The target is a Dabb family protein from Clostridium: MIRHIVSWNYREDLSKEENYKNARKVKEDLEGLKDKIEGIKFIEVIIDPIKSCTADVILISEFETMKELDYYQVHDEHVKVGKFIRANLTNRQCIDYEF

The starting binder is a nanobody, numbered sequentially rather than by an antibody scheme: AVQLQASGGGFVQPGGSLRLSCAASGFTKGYNIMGWFRQAPGKEREFVSAIHWVLDTIYYADSVKGRFTISRDNSKNTVYLQMNSLRAEDTATYYCARGSTSYRTFRRGTSAKIVWGQGTQVTVSS

Co-folded model of the target and the binder:
Amino acid sequence: MIRHIVSWNYREDLSKEENYKNARKVKEDLEGLKDKIEGIKFIEVIIDPIKSCTADVILISEFETMKELDYYQVHDEHVKVGKFIRANLTNRQCIDYEF
Amino acid sequence: AVQLQASGGGFVQPGGSLRLSCAASGFTKGYNIMGWFRQAPGKEREFVSAIHWVLDTIYYADSVKGRFTISRDNSKNTVYLQMNSLRAEDTATYYCARGSTSYRTFRRGTSAKIVWGQGTQVTVSS
């Protein structure tokens, strides 16, 4: 199994309300990929992390093997969501590991 | 557009075997799940089997596990359904289908992102 974790921060040039609206869209669009992209075993986006968290938006996802993760990352539906994310969130960090 | 041509239906005695085939033509990019549904008279269409063309993941309905085998030939853009140990309740029109969804959406058989072939009749009777 592979766990794919990605975190982002809000844009500082957007209001809190605009950033939260964008975060809700990211959550909806990423979690919706489970119906569009084969091989996603688990997907959840956290947009209300607790105050000790330095990230504002967190993707947690799981895939059986690297083949499924690779298919997900290059899939056209994921690329569309990624374009929105790159325009509206910053400071991407990625944590990938086997378990 | 994707076009699907199914063949291989017929009449067979209980316990017999048939092999269905379905050839895809046209633009298939992104249509990576392909398989079979069936509809018996007076019943709703139900999922039978599918294969994911890129990930090679195979799915079966519980009612056909161990009796039916799905396979593919990449060079012919074709899937096959080997149906063994056929029973009277397997009598149905079998539909080939191909979709641009995940399996969980495909198996429901209601998405507009599923392309359907014409049916082929399978009749299991003594």

Nothing here is measured in an assay; every structure and every effect on binding is a model's prediction.

Step 1. Is binding impaired by V54Q, in the binder's CDR2 loop?

Result: Yes, predicted binding is severely impaired. Val54 rests against the target's Tyr71 and hydrogen-bonds through its backbone to target Lys67. With glutamine, the binder cannot be placed reliably, perhaps because a longer, polar side chain suits the aromatic ring less well. The starting design remains the incumbent, the best so far.

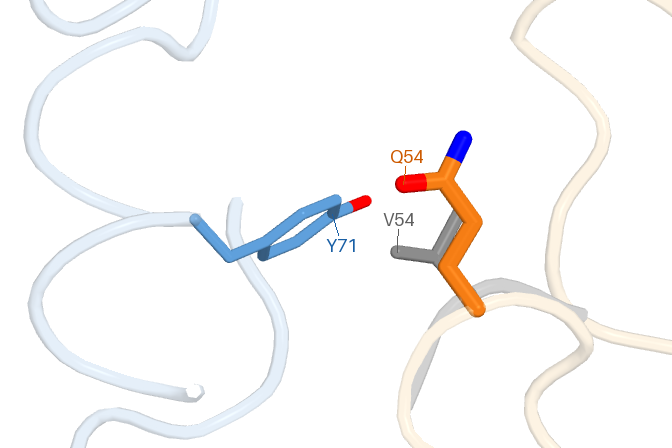
V54Q beside target Tyr71, with the old side chain gray, the new one orange and the target blue. Only one of the repeated predictions is pictured each time, with dashes for its possible hydrogen bonds; the discussion ignores those that don't recur across predictions.

Step 2. Does N32I, in CDR1, make this nanobody a better binder?

Result: No, it is predicted to be a far worse one. Asn32 hydrogen-bonds to the target's Tyr71. Isoleucine's side chain cannot, which may be why no dependable complex emerges.

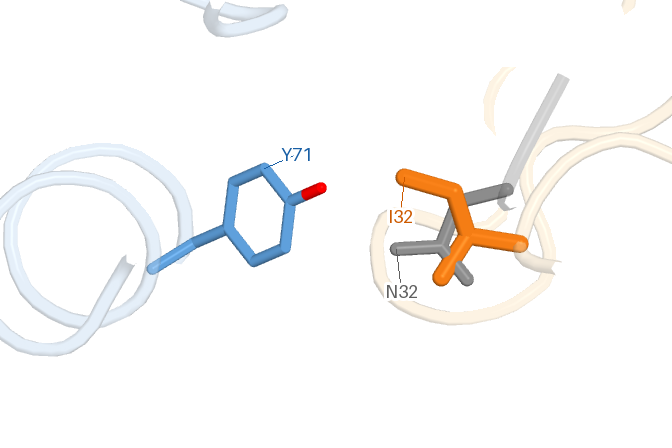
N32I beside target Tyr71.

Step 3. True or false: L55I, in CDR2, makes the nanobody a weaker binder.

Result: True, it is modelled as much weaker. Leu55 nestles among the target's Glu38, Lys67, Glu68 and Tyr71, whereas the variant's placement is uncertain. Both side chains are hydrophobic, so shape probably matters: isoleucine branches closer to the backbone.

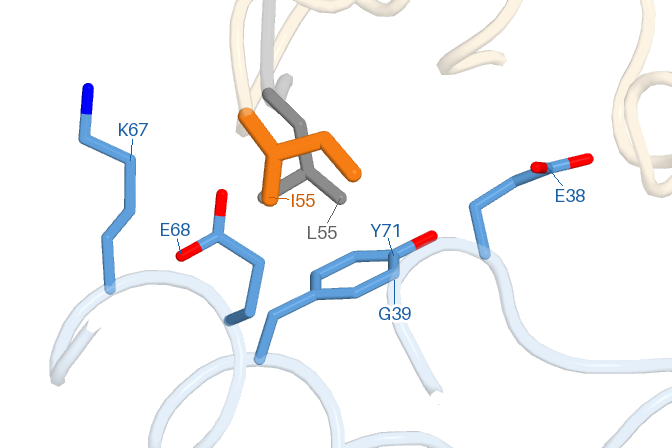
L55I among target Glu38, Gly39, Lys67, Glu68 and Tyr71.

Step 4. Are S102G and Y103A, together in CDR3, harmful or helpful to the complex?

Result: Very harmful, by prediction. Ser102 hydrogen-bonds to the target backbone at Lys34 and Asp35, and the backbone of binder Tyr103 bonds to target Glu38. The variant finds no convincing fit. Trimming both side chains may loosen the loop, but neither edit can be blamed alone.

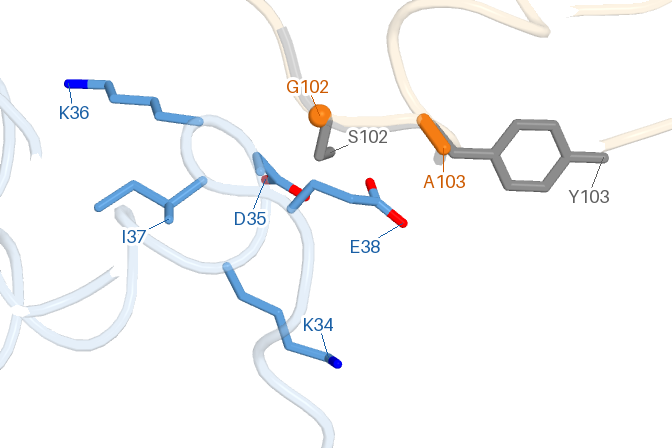
S102G and Y103A along target Lys34 to Glu38.

Step 5. Do N32D in CDR1 and T101W in CDR3 compromise recognition of the target?

Result: No, predicted recognition improves. Asp32 keeps the hydrogen bond to target Tyr71 and now also presses against it. Thr101 only grazes the target's Asp35 and Lys36, while the broad ring of Trp101 lies against that lysine. Close contact with target Asp35 also shifts from the binder's Ser102 to its Arg104. Either edit could account for the gain, and both enter the new incumbent.

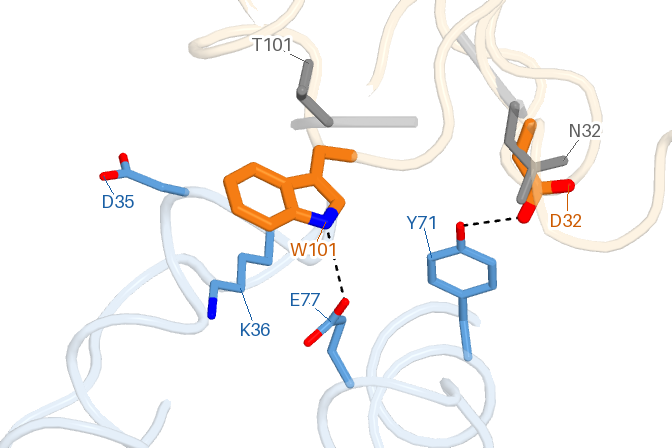
T101W and N32D with target Asp35, Lys36, Tyr71 and Glu77.

Step 6. Is binding impaired by S102K?

Result: Yes, expected binding falls sharply. Ser102 sits backbone to backbone with the target's Asp35, and with lysine the model settles on no clear arrangement. So close an approach probably leaves little room for a long, charged side chain.

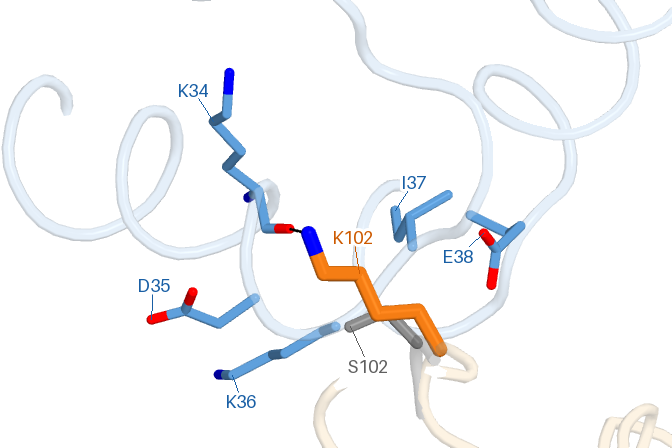
S102K along target Lys34 to Glu38.

Step 7. Do S100T and R104Y, both in CDR3, make a better binder?

Result: No, a much worse one in the model. Arg104 forms a salt bridge with target Asp35 and leans on target Lys34 despite their like charges; Tyr104 merely brushes that lysine. Binder position 100 stays marginal as serine or threonine, and binder Tyr59 gains contact with target Glu38. The lost salt bridge is a plausible cause, though the edits are not tested separately.

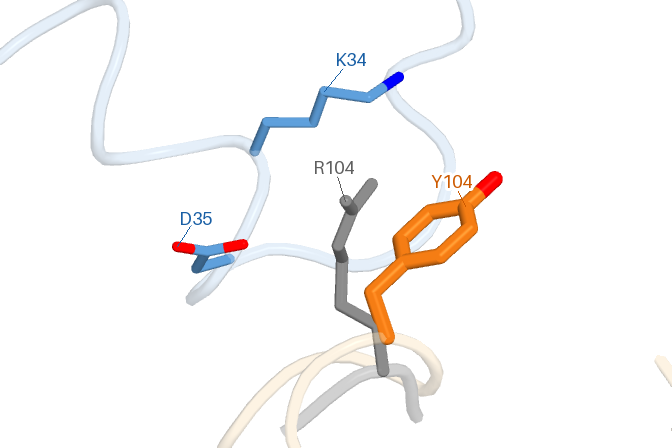
R104Y beside target Lys34 and Asp35.

Step 8. True or false: D32W with L55E makes the nanobody a weaker binder.

Result: True, predicted binding is far weaker. Asp32 and Leu55 both touch the target's Tyr71, and replacing them leaves no trustworthy complex. Tryptophan may be too bulky, or glutamate may be repelled by target Glu38 and Glu68, or both.

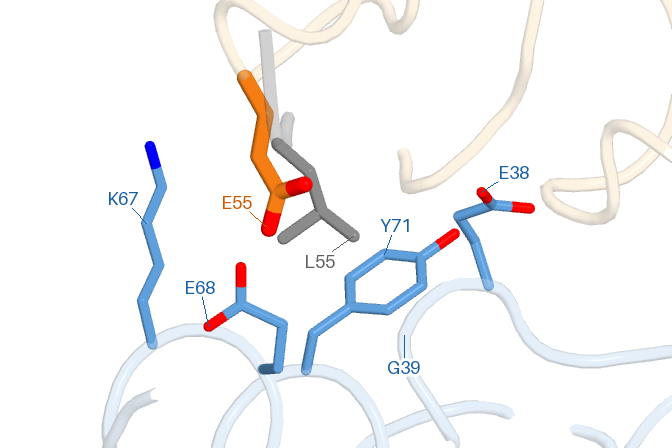
L55E, laid onto the earlier design's pose, among target Glu38, Gly39, Lys67, Glu68 and Tyr71.

Step 9. Is S102A harmful or helpful to the complex?

Result: Helpful, the model predicts. Ala102 gives up serine's side-chain hydrogen bond to target Asp35 but keeps the backbone one. It adds a backbone bond to target Lys36 and tucks against that residue and neighbouring Ile37. A methyl group seems to suit this tight spot better than a polar tip. S102A joins the incumbent.

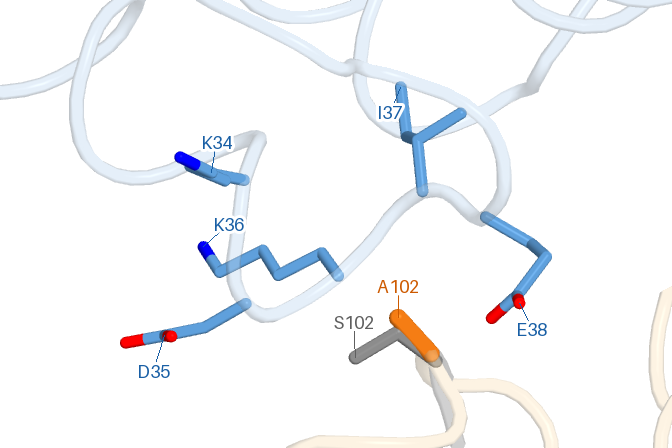
S102A along target Lys34 to Glu38.

Step 10. Do V54E and W101Q compromise recognition of the target?

Result: Yes, computed recognition suffers. Glu54 still meets target Tyr71 but lacks valine's backbone bond to target Lys67. Gln101 only skims target Lys36, where tryptophan lies snugly. Binder Ala102 trades its contacts with target Lys36 and Ile37 for closer contact with Asp35. Both loops lose interactions, so the cost cannot be assigned to one edit.

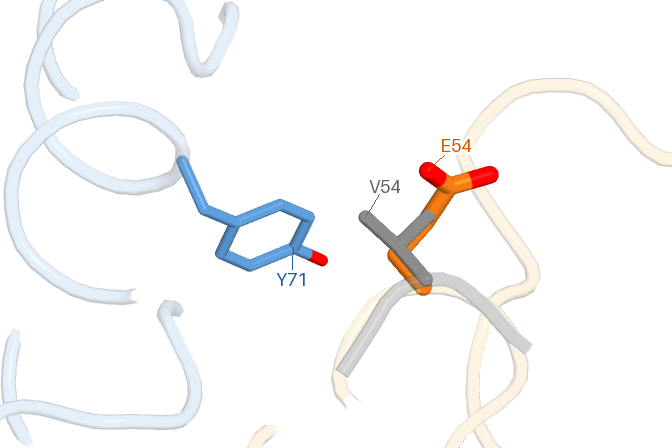
V54E beside target Tyr71.

Step 11. Is binding impaired by H52R, in CDR2?

Result: Yes, heavily, according to the prediction. His52 touches the target's Glu38 and Tyr71 and hydrogen-bonds to the latter. Arginine could in principle pair with the glutamate, yet it yields no reliable placement, suggesting that histidine's compact fit matters more than added charge.

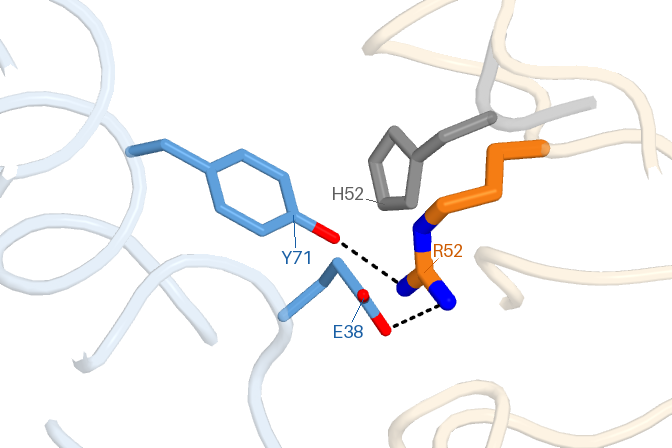
H52R with target Glu38 and Tyr71.

Step 12. Does T57Y, in CDR2, make this nanobody a better binder?

Result: Yes, it is predicted to. Thr57 has no lasting contact with the target, whereas Tyr57 lies against the target's Glu38 and Glu68 and hydrogen-bonds to the latter. Tyrosine's ring apparently carries its hydroxyl across a gap that threonine cannot span. The incumbent takes on T57Y.

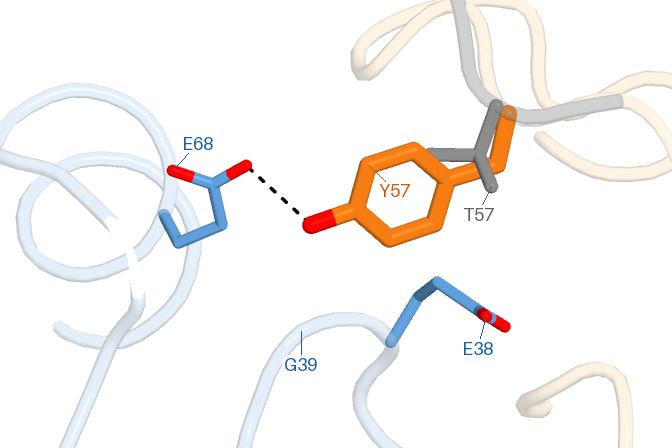
T57Y near target Glu38, Gly39 and Glu68.

Step 13. True or false: V54I with L55H makes the nanobody a weaker binder.

Result: True, it is expected to be far weaker. Val54 and Leu55 offer nonpolar surface to the target's Tyr71, and their replacements give no credible complex. Altered shape or polarity may spoil that fit, although the share of each edit is unknown.

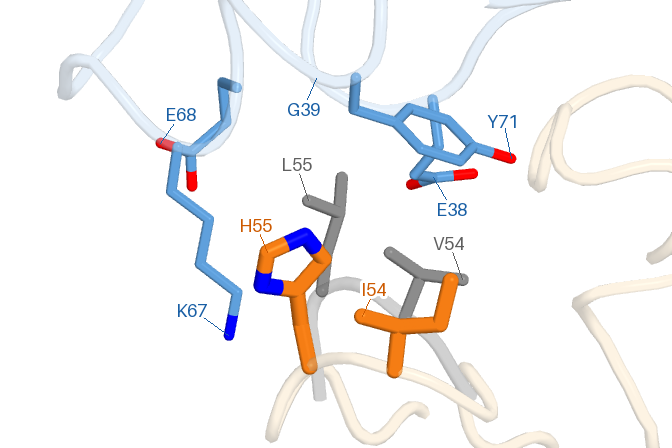
L55H and V54I, laid onto the earlier design's pose, among target Glu38, Gly39, Lys67, Glu68 and Tyr71.

Step 14. Is W101P harmful or helpful to the complex?

Result: Harmful, as modelled. In this incumbent, Trp101 rests on target Lys36 and also hydrogen-bonds to target Glu77. Pro101 makes only glancing contact, and backbone bonds vanish between binder Ala102 and target Lys36, and between binder Val54 and target Lys67. Proline's rigid backbone may distort the loop.

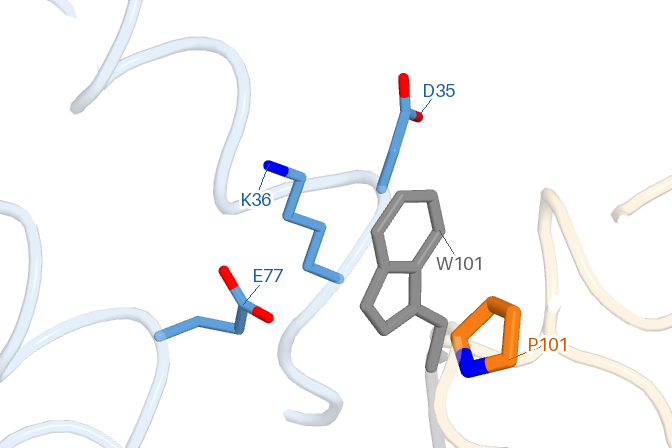
W101P with target Asp35, Lys36 and Glu77.

Step 15. Does W101D compromise recognition of the target?

Result: No, predicted recognition is about the same. Asp101 loses tryptophan's contacts and scarcely reaches the target, but binder Ala102 keeps its backbone bonds and gains contact with target Asp35. The large ring therefore looks dispensable, and a negative charge near target Lys36 may compensate. The incumbent keeps Trp101.

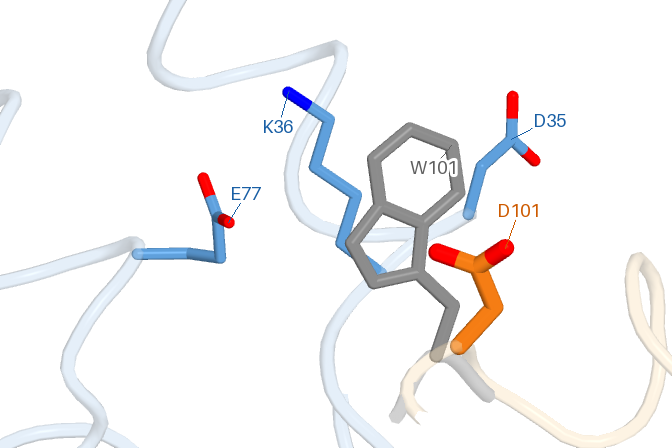
W101D with target Asp35, Lys36 and Glu77.

Step 16. Is binding impaired by W101K?

Result: Yes, computed binding is greatly impaired. Lys101 still lies against target Lys36, and binder Ala102 again gains contact with target Asp35, but like charges now sit close together. Repulsion is a likelier cause than the missing bond to target Glu77, which aspartate also lacks.

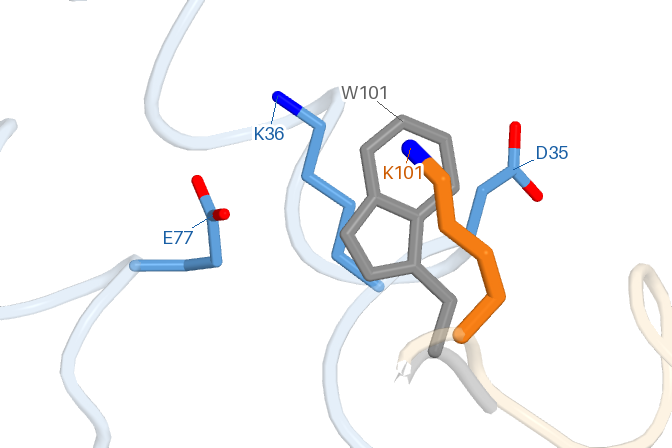
W101K with target Asp35, Lys36 and Glu77.

The best design overall carries N32D, T57Y, T101W and S102A. Its interface is modelled with confidence, and it is predicted to be a far better binder than the start.

Its sequence is: AVQLQASGGGFVQPGGSLRLSCAASGFTKGYDIMGWFRQAPGKEREFVSAIHWVLDYIYYADSVKGRFTISRDNSKNTVYLQMNSLRAEDTATYYCARGSWAYRTFRRGTSAKIVWGQGTQVTVSS

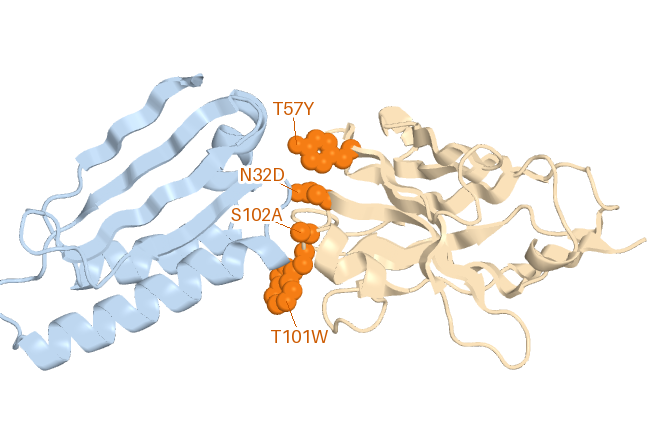
The final complex, with the target pale blue, the binder pale orange and the side chains that differ from the start as orange spheres.

The predictions favor a binder that holds two neighbouring patches of this target. Around the target's Tyr71, Lys67, Glu68 and Glu38, they favor a small hydrogen-bonding side chain at binder position 32, compact His52, and the particular nonpolar shapes of Val54 and Leu55. The binder's Tyr57 extends this surface, while its Asp56 and Tyr59, never varied here, pair with target Lys67 and Glu38 respectively.

Along the target's Lys34 to Glu38, they favor CDR3 backbone hydrogen bonds, a small alanine at binder position 102, and binder Arg104 paired with target Asp35. Binder position 101 accepts tryptophan or aspartate about equally. The predictions argue against lysine or proline there, lysine at binder position 102, isoleucine at 32, arginine at 52 and glutamine at 54, and against even the modest change of binder Leu55 to isoleucine.